The site on this bacterial tetratricopeptide repeat protein poses a mixed chemical problem. Its helices expose leucines, methionines and alanines among charged and polar groups, so an antibody has to cover greasy surface while compensating any polar group it shields from water.

Target: MSERDTAFDQANTHLAVGELEQAEACYREAVAADPEFFDGWHALGMTLMKQGKIKEAIGCGLQATTLEPNDLLAWTALSQMYVQDQQIAEAEFAKGNARILSLGGKVKK

Starting antibody Fv: VH: QVQLQESGPGLVKPSETLSLTCTVSGFSISRYAWHWVRQAPGKGLEWLGVITGSGRTRYNTPFTSRLTISVDTSKNQFSLKLSSVTAADTAVYYCARFYFLSFDHWGQGTLVTVSS VL: EIVLTQSPDFQSVTPKEKVTITCRASQSVQLLLHWYQQKPDQSPKLLIKHATKLHSGIPSRFSGSGSGTDFTLTINSLEAEDAATYYCQQSRLVPATFGQGTKLEIK

Every structure and outcome here is computed by modelling and comparing interfaces, and none is measured. Each candidate is built on the best design so far, called the reference, and compared with it. Numbering is sequential along each chain, and residues without a heavy-chain or light-chain label belong to the target.

## Candidate 1

Heavy-chain T52 rests on T13 and V17, light-chain L32 meets M46 and K50, and light-chain S91 grazes K50. What happens with heavy-chain T to F at position 52, plus light-chain L to D at position 32 and S to W at position 91?

Result: Predicted binding is sharply reduced, and no reliable pose emerges. Crowding by the rings or a charge beside M46 could be responsible, but the replacements cannot be separated.

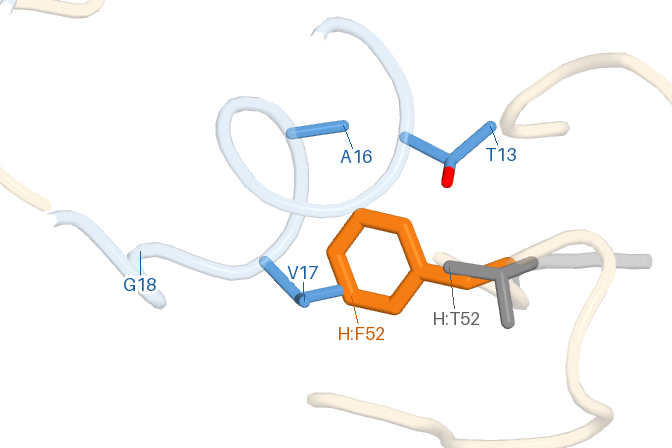
Heavy-chain T to F at position 52, overlaid on the reference pose near T13 and V17, with the old side chain gray, the new one orange and the target blue. Only one of the repeated predictions is pictured each time, with dashes for its possible hydrogen bonds; only those that persist from model to model count as bonds in the text.

## Candidate 2

Heavy-chain L101 touches L15, light-chain L31 covers M46, T76 and A77, and light-chain T52 meets L72. What follows from heavy-chain L to I at position 101, with light-chain L to F at position 31 and T to I at position 52?

Result: Predicted binding is essentially unchanged, so the reference stays. Both light-chain replacements reach more target surface, but heavy-chain I101 leaves L15 and contacts with A16 and K50 are lost. Gains and losses may cancel.

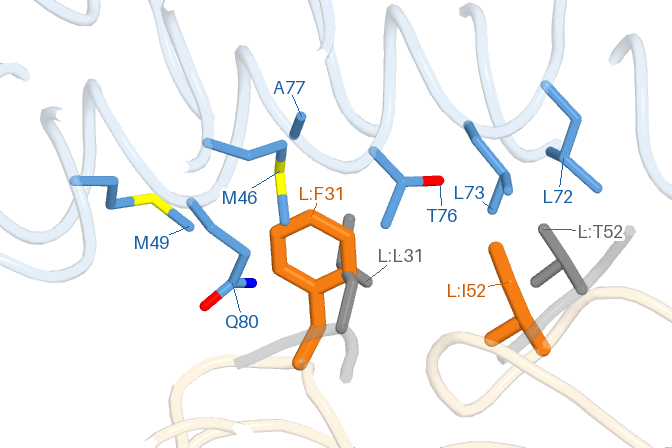
Light-chain L to F at position 31 and T to I at position 52, near M46, L72 and T76.

## Candidate 3

Heavy-chain R31, in CDR-H1, lies against M1 and forms a salt bridge with D9. What does R to L at position 31 do?

Result: It is predicted to destabilize the complex severely, leaving the pose uncertain. Leucine cannot pair with D9, which suggests that this salt bridge is an anchor.

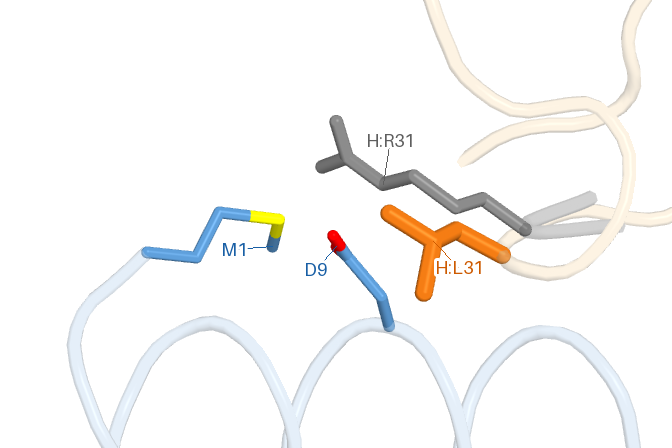
Heavy-chain R to L at position 31, with M1 and D9.

## Candidate 4

In CDR-H3, heavy-chain F100 nestles against L15, H42 and A43. How does F to W at position 100 fare?

Result: It scores below the reference. Tryptophan keeps H42 and A43 but loses L15, perhaps because its larger ring fits this patch less well.

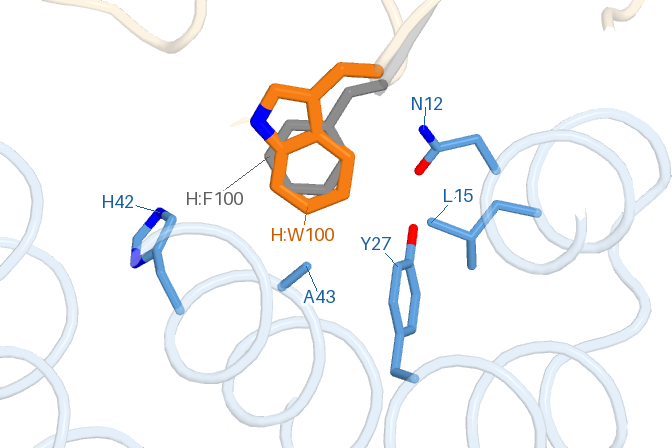
Heavy-chain F to W at position 100, with L15, H42 and A43.

## Candidate 5

Light-chain A96, in CDR-L3, has no consistent contact with the target. What comes of A to R at position 96?

Result: Predicted binding is improved, and this becomes the reference. Arginine donates a hydrogen bond to the backbone of A16, so the gain probably comes from reaching a carbonyl that alanine cannot use.

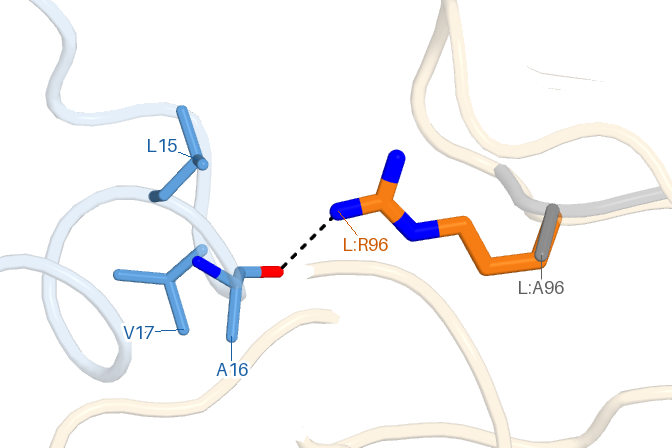
Light-chain A to R at position 96, with L15, A16 and V17.

## Candidate 6

Light-chain R92 makes a backbone hydrogen bond to K50 while holding its own positive charge near that lysine. What is the effect of R to F at position 92?

Result: It is predicted to strengthen binding greatly and is carried forward. The hydrogen bond survives, and the ring lies against K50, likely exchanging repulsion for contact with the lysine's hydrocarbon stem.

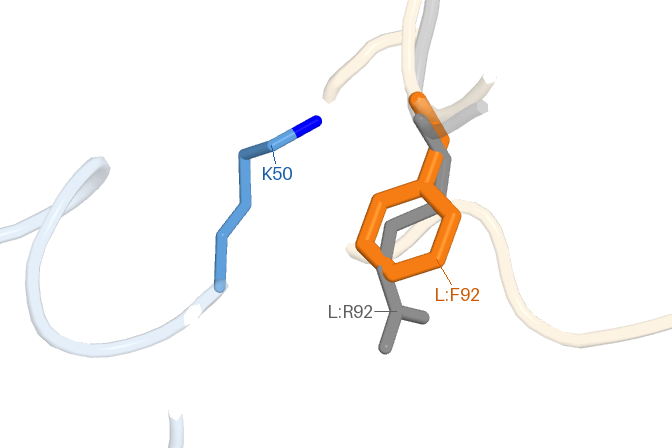
Light-chain R to F at position 92, beside K50.

## Candidate 7

Heavy-chain A33 skims T13 and A16, heavy-chain R58 touches V17 and hydrogen-bonds to its backbone, and light-chain V94 brushes A16. What about heavy-chain A to E at position 33 and R to F at position 58, with light-chain V to M at position 94?

Result: Predicted binding is reduced, and the pose shifts. Heavy-chain E33 hydrogen-bonds to T13, heavy-chain F58 covers T13 and V17, and light-chain M94 pairs backbones with A16. These contacts may not repay the rearrangement and the lost arginine hydrogen bond.

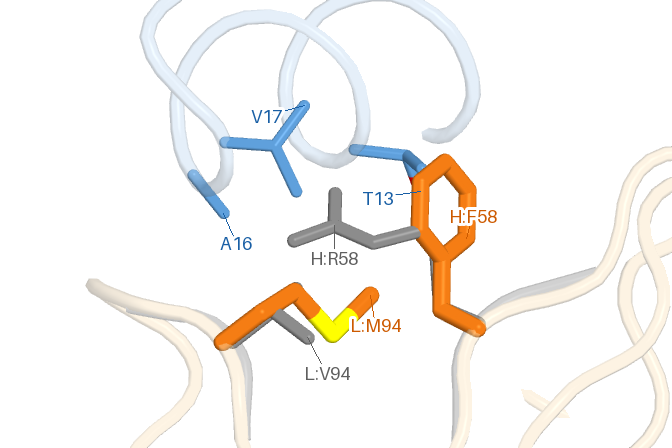
Heavy-chain R to F at position 58 and light-chain V to M at position 94, near T13, A16 and V17, with the old binder overlaid on the new pose.

## Candidate 8

Heavy-chain R31 and R56 pair with the target's D9 and E19, while heavy-chain V50 grazes A16 and V17. How do heavy-chain R to Y at position 31, V to W at position 50 and R to S at position 56 perform together?

Result: They are predicted to impair binding. The tyrosine meets D9 and Q10, the tryptophan meets V17, and heavy-chain Y32 gains a hydrogen bond to D9. Both salt bridges disappear, however, which plausibly costs more.

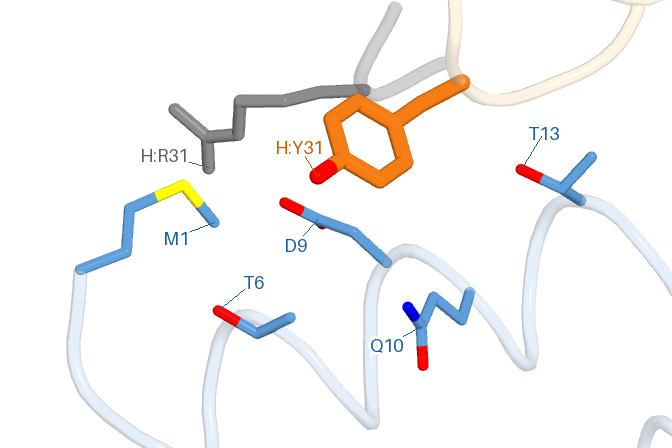
Heavy-chain R to Y at position 31, with M1, D9 and Q10.

## Candidate 9

Light-chain K53, in CDR-L2, only just reaches D71 and L73. What does K to S at position 53 do?

Result: The candidate scores level with the reference and is not kept. Serine still brushes L73, and the lysine apparently contributes little in this design.

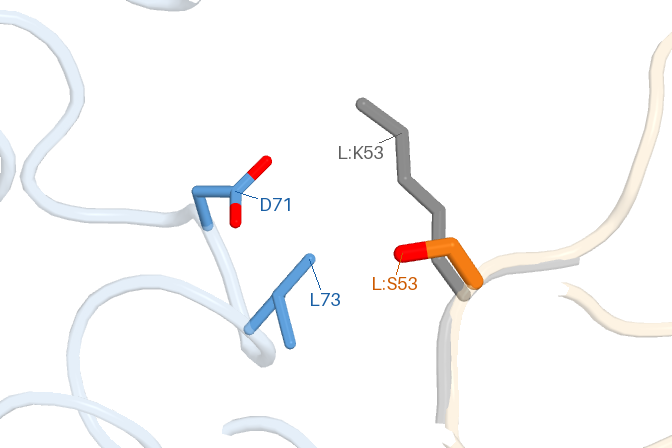
Light-chain K to S at position 53, with D71 and L73.

## Candidate 10

Heavy-chain A33 skims T13 and A16, heavy-chain F100 contacts N12, L15, H42 and A43, and light-chain T52 touches L72. What follows from heavy-chain A to S at position 33 and F to I at position 100, with light-chain T to R at position 52?

Result: The combination is predicted to weaken binding. The arginine settles on T76, while the isoleucine merely grazes F8. Losing the ring's contacts is a likely cause, though it is not isolated here.

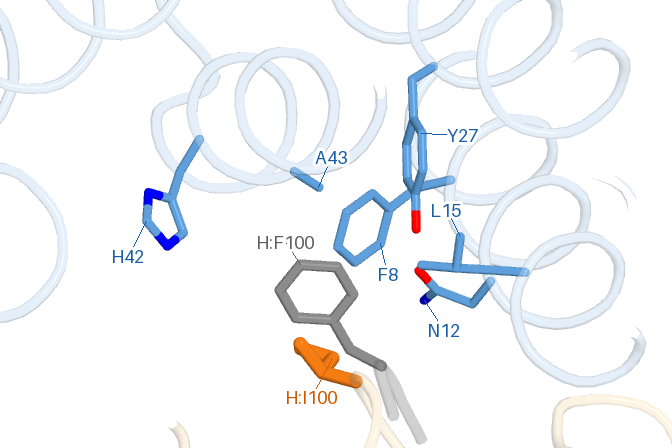
Heavy-chain F to I at position 100, with F8, L15, H42 and A43.

## Candidate 11

Heavy-chain F98, in CDR-H3, leans on A16. How does F to W at position 98 compare?

Result: It scores below the reference. Tryptophan still contacts only A16, and light-chain R96 now sits near the like charge of K50. The extra bulk may push its neighbours into a less favorable arrangement.

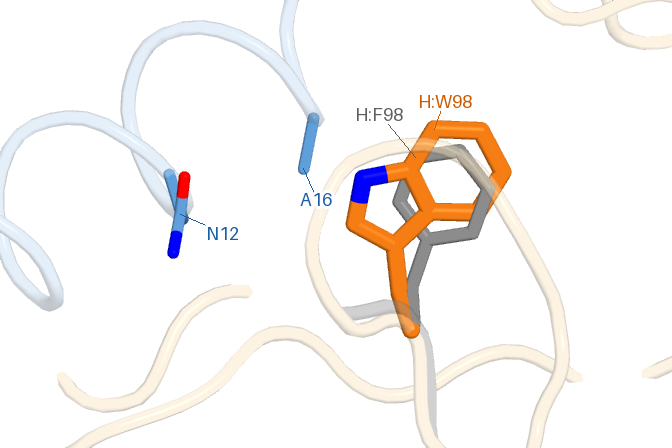
Heavy-chain F to W at position 98, with N12 and A16.

## Candidate 12

In CDR-H2, heavy-chain R56 lies along E19 and forms a salt bridge with it. What happens with R to Y at position 56?

Result: Predicted binding is greatly reduced. Tyrosine rests on V17 instead, and that nonpolar contact seems a poor substitute for the charge pair.

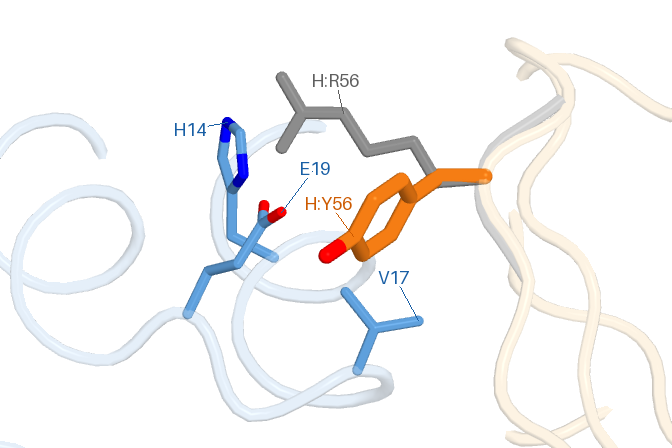
Heavy-chain R to Y at position 56, with V17 and E19.

## Candidate 13

The reference still has heavy-chain F98 against A16. What about F to E at position 98?

Result: This is predicted to stabilize the complex and becomes the reference. Glutamate keeps the A16 contact, heavy-chain R58 gains a salt bridge with E19, and heavy-chain Y99 reaches F8. Given the tryptophan outcome, less bulk here may let the loops settle, although charge could also matter.

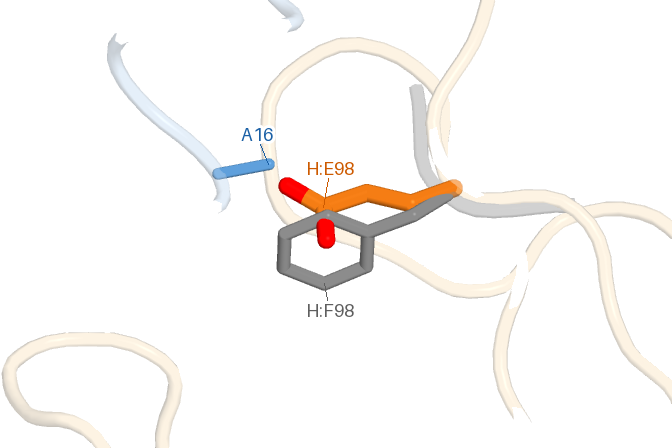
Heavy-chain F to E at position 98, beside A16.

## Candidate 14

Light-chain L93, in CDR-L3, makes no lasting target contact. What does L to D at position 93 do?

Result: Predicted binding is effectively unchanged, and the reference stands. Aspartate also finds no target partner, probably explaining the indifference.

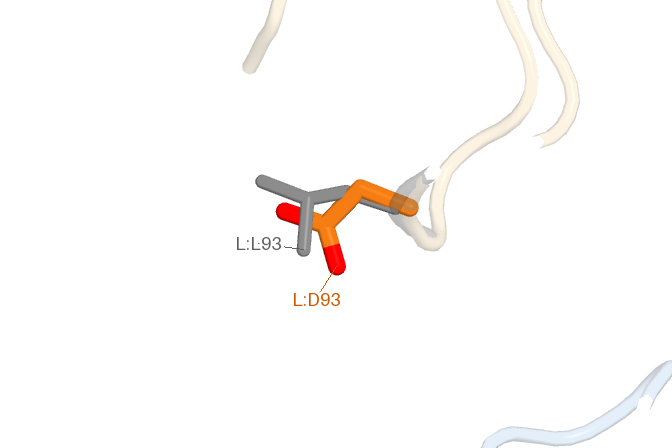
Light-chain L to D at position 93.

## Candidate 15

Heavy-chain S54, in CDR-H2, does not regularly touch the target. How does S to D at position 54 fare?

Result: It scores about the same and is not adopted. The new carboxylate seems too far from the target to matter.

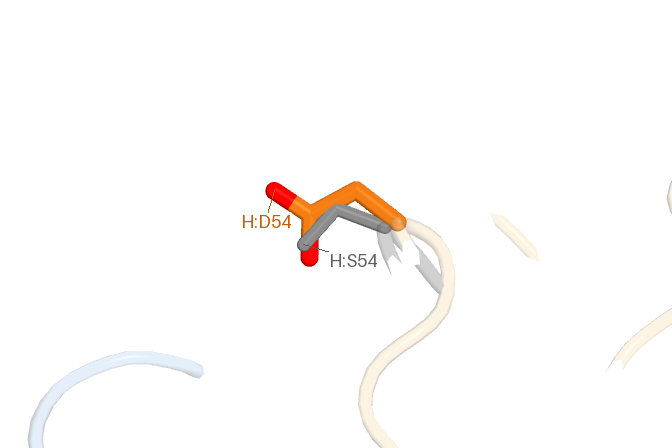
Heavy-chain S to D at position 54.

## Candidate 16

Heavy-chain S54 remains unengaged, light-chain L32 now only brushes M46 and K50, and light-chain T52 touches L72. What comes of heavy-chain S to D at position 54, with light-chain L to A at position 32 and T to N at position 52?

Result: Predicted binding is improved, and all three replacements enter the reference. Light-chain N52 contacts L72 and L73 and hydrogen-bonds to T76, while light-chain K53 closes in on L73. The aspartate and alanine make no stable target contact, so the asparagine is a plausible contributor, but it is never tested alone.

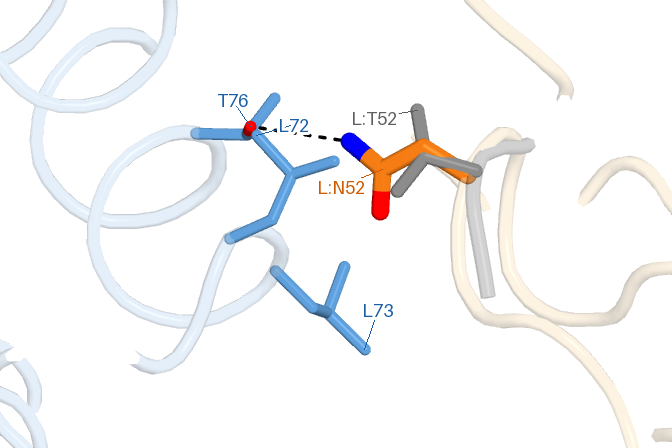
Light-chain T to N at position 52, with L72, L73 and T76.

## Candidate 17

Heavy-chain F100 still sits among N12, L15, H42 and A43. What is the effect of F to D at position 100?

Result: It is predicted to weaken binding. Aspartate only skims F8 and N12, and is probably too short and polar to cover this patch.

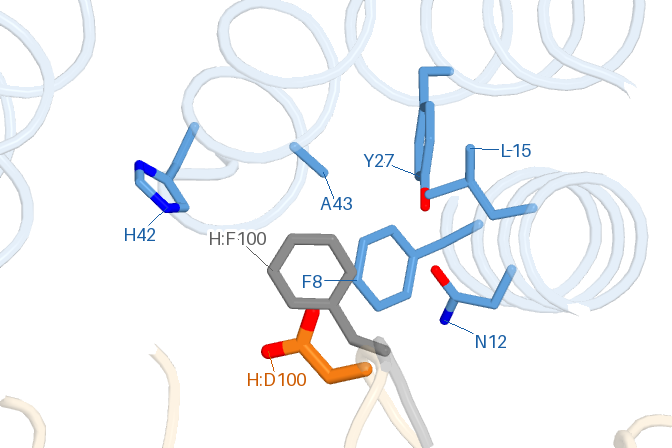
Heavy-chain F to D at position 100, with F8, N12, L15 and H42.

## Candidate 18

Heavy-chain A33 lightly touches T13 and A16. What happens with A to S at position 33 alone?

Result: Predicted binding is about unchanged, so alanine stays. Serine makes the same glancing contacts, suggesting that the loss in candidate 10 comes from its other replacements.

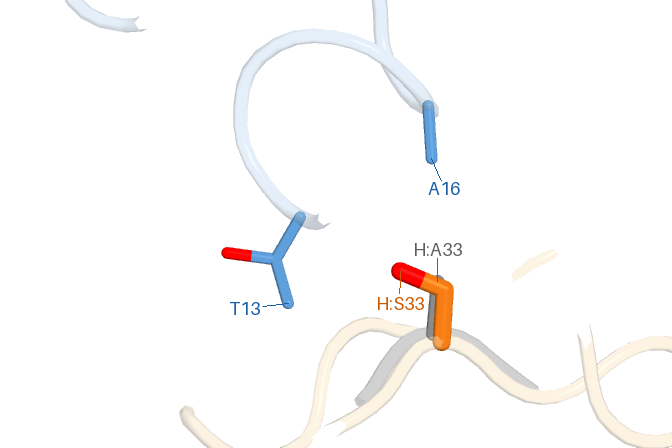
Heavy-chain A to S at position 33, with T13 and A16.

## What the predictions favor

Candidate 16 is the best design, scoring far above the start with a confidently predicted interface. It carries heavy-chain D54 and E98, and light-chain A32, N52, F92 and R96.

Final design: VH: QVQLQESGPGLVKPSETLSLTCTVSGFSISRYAWHWVRQAPGKGLEWLGVITGDGRTRYNTPFTSRLTISVDTSKNQFSLKLSSVTAADTAVYYCAREYFLSFDHWGQGTLVTVSS VL: EIVLTQSPDFQSVTPKEKVTITCRASQSVQLALHWYQQKPDQSPKLLIKHANKLHSGIPSRFSGSGSGTDFTLTINSLEAEDAATYYCQQSFLVPRTFGQGTKLEIK

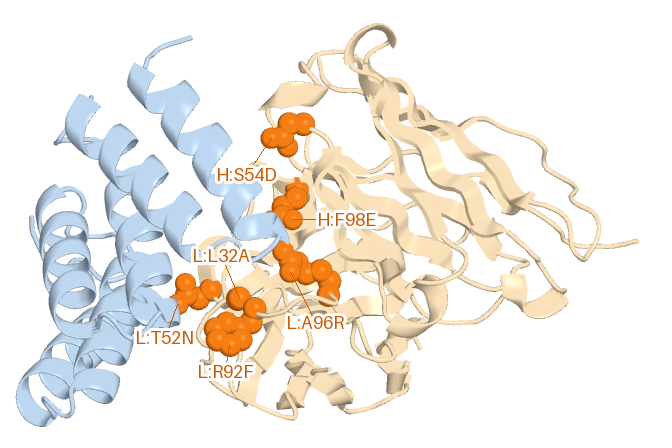
The final complex, with the target pale blue, the binder pale orange and side chains that differ from the start as orange spheres.

The predictions favor arginines facing the target's acids: heavy-chain R31 at D9, and heavy-chain R56 and R58 at the target's E19. Heavy-chain position 100 prefers phenylalanine against L15, H42 and A43, whereas heavy-chain position 98 does better with glutamate than with either ring tried.

The favored design also sets a neutral ring, light-chain F92, against K50, and extends a long hydrogen-bond donor, light-chain R96, to the A16 backbone. Light-chain L31 supplies nonpolar cover for M46 and A77, and light-chain N52 offers an amide to T76, though its support comes only from a combination.

The models argue against giving up the salt bridges to D9 and E19, placing positive charge beside K50, or enlarging heavy-chain position 98 or 100 to tryptophan.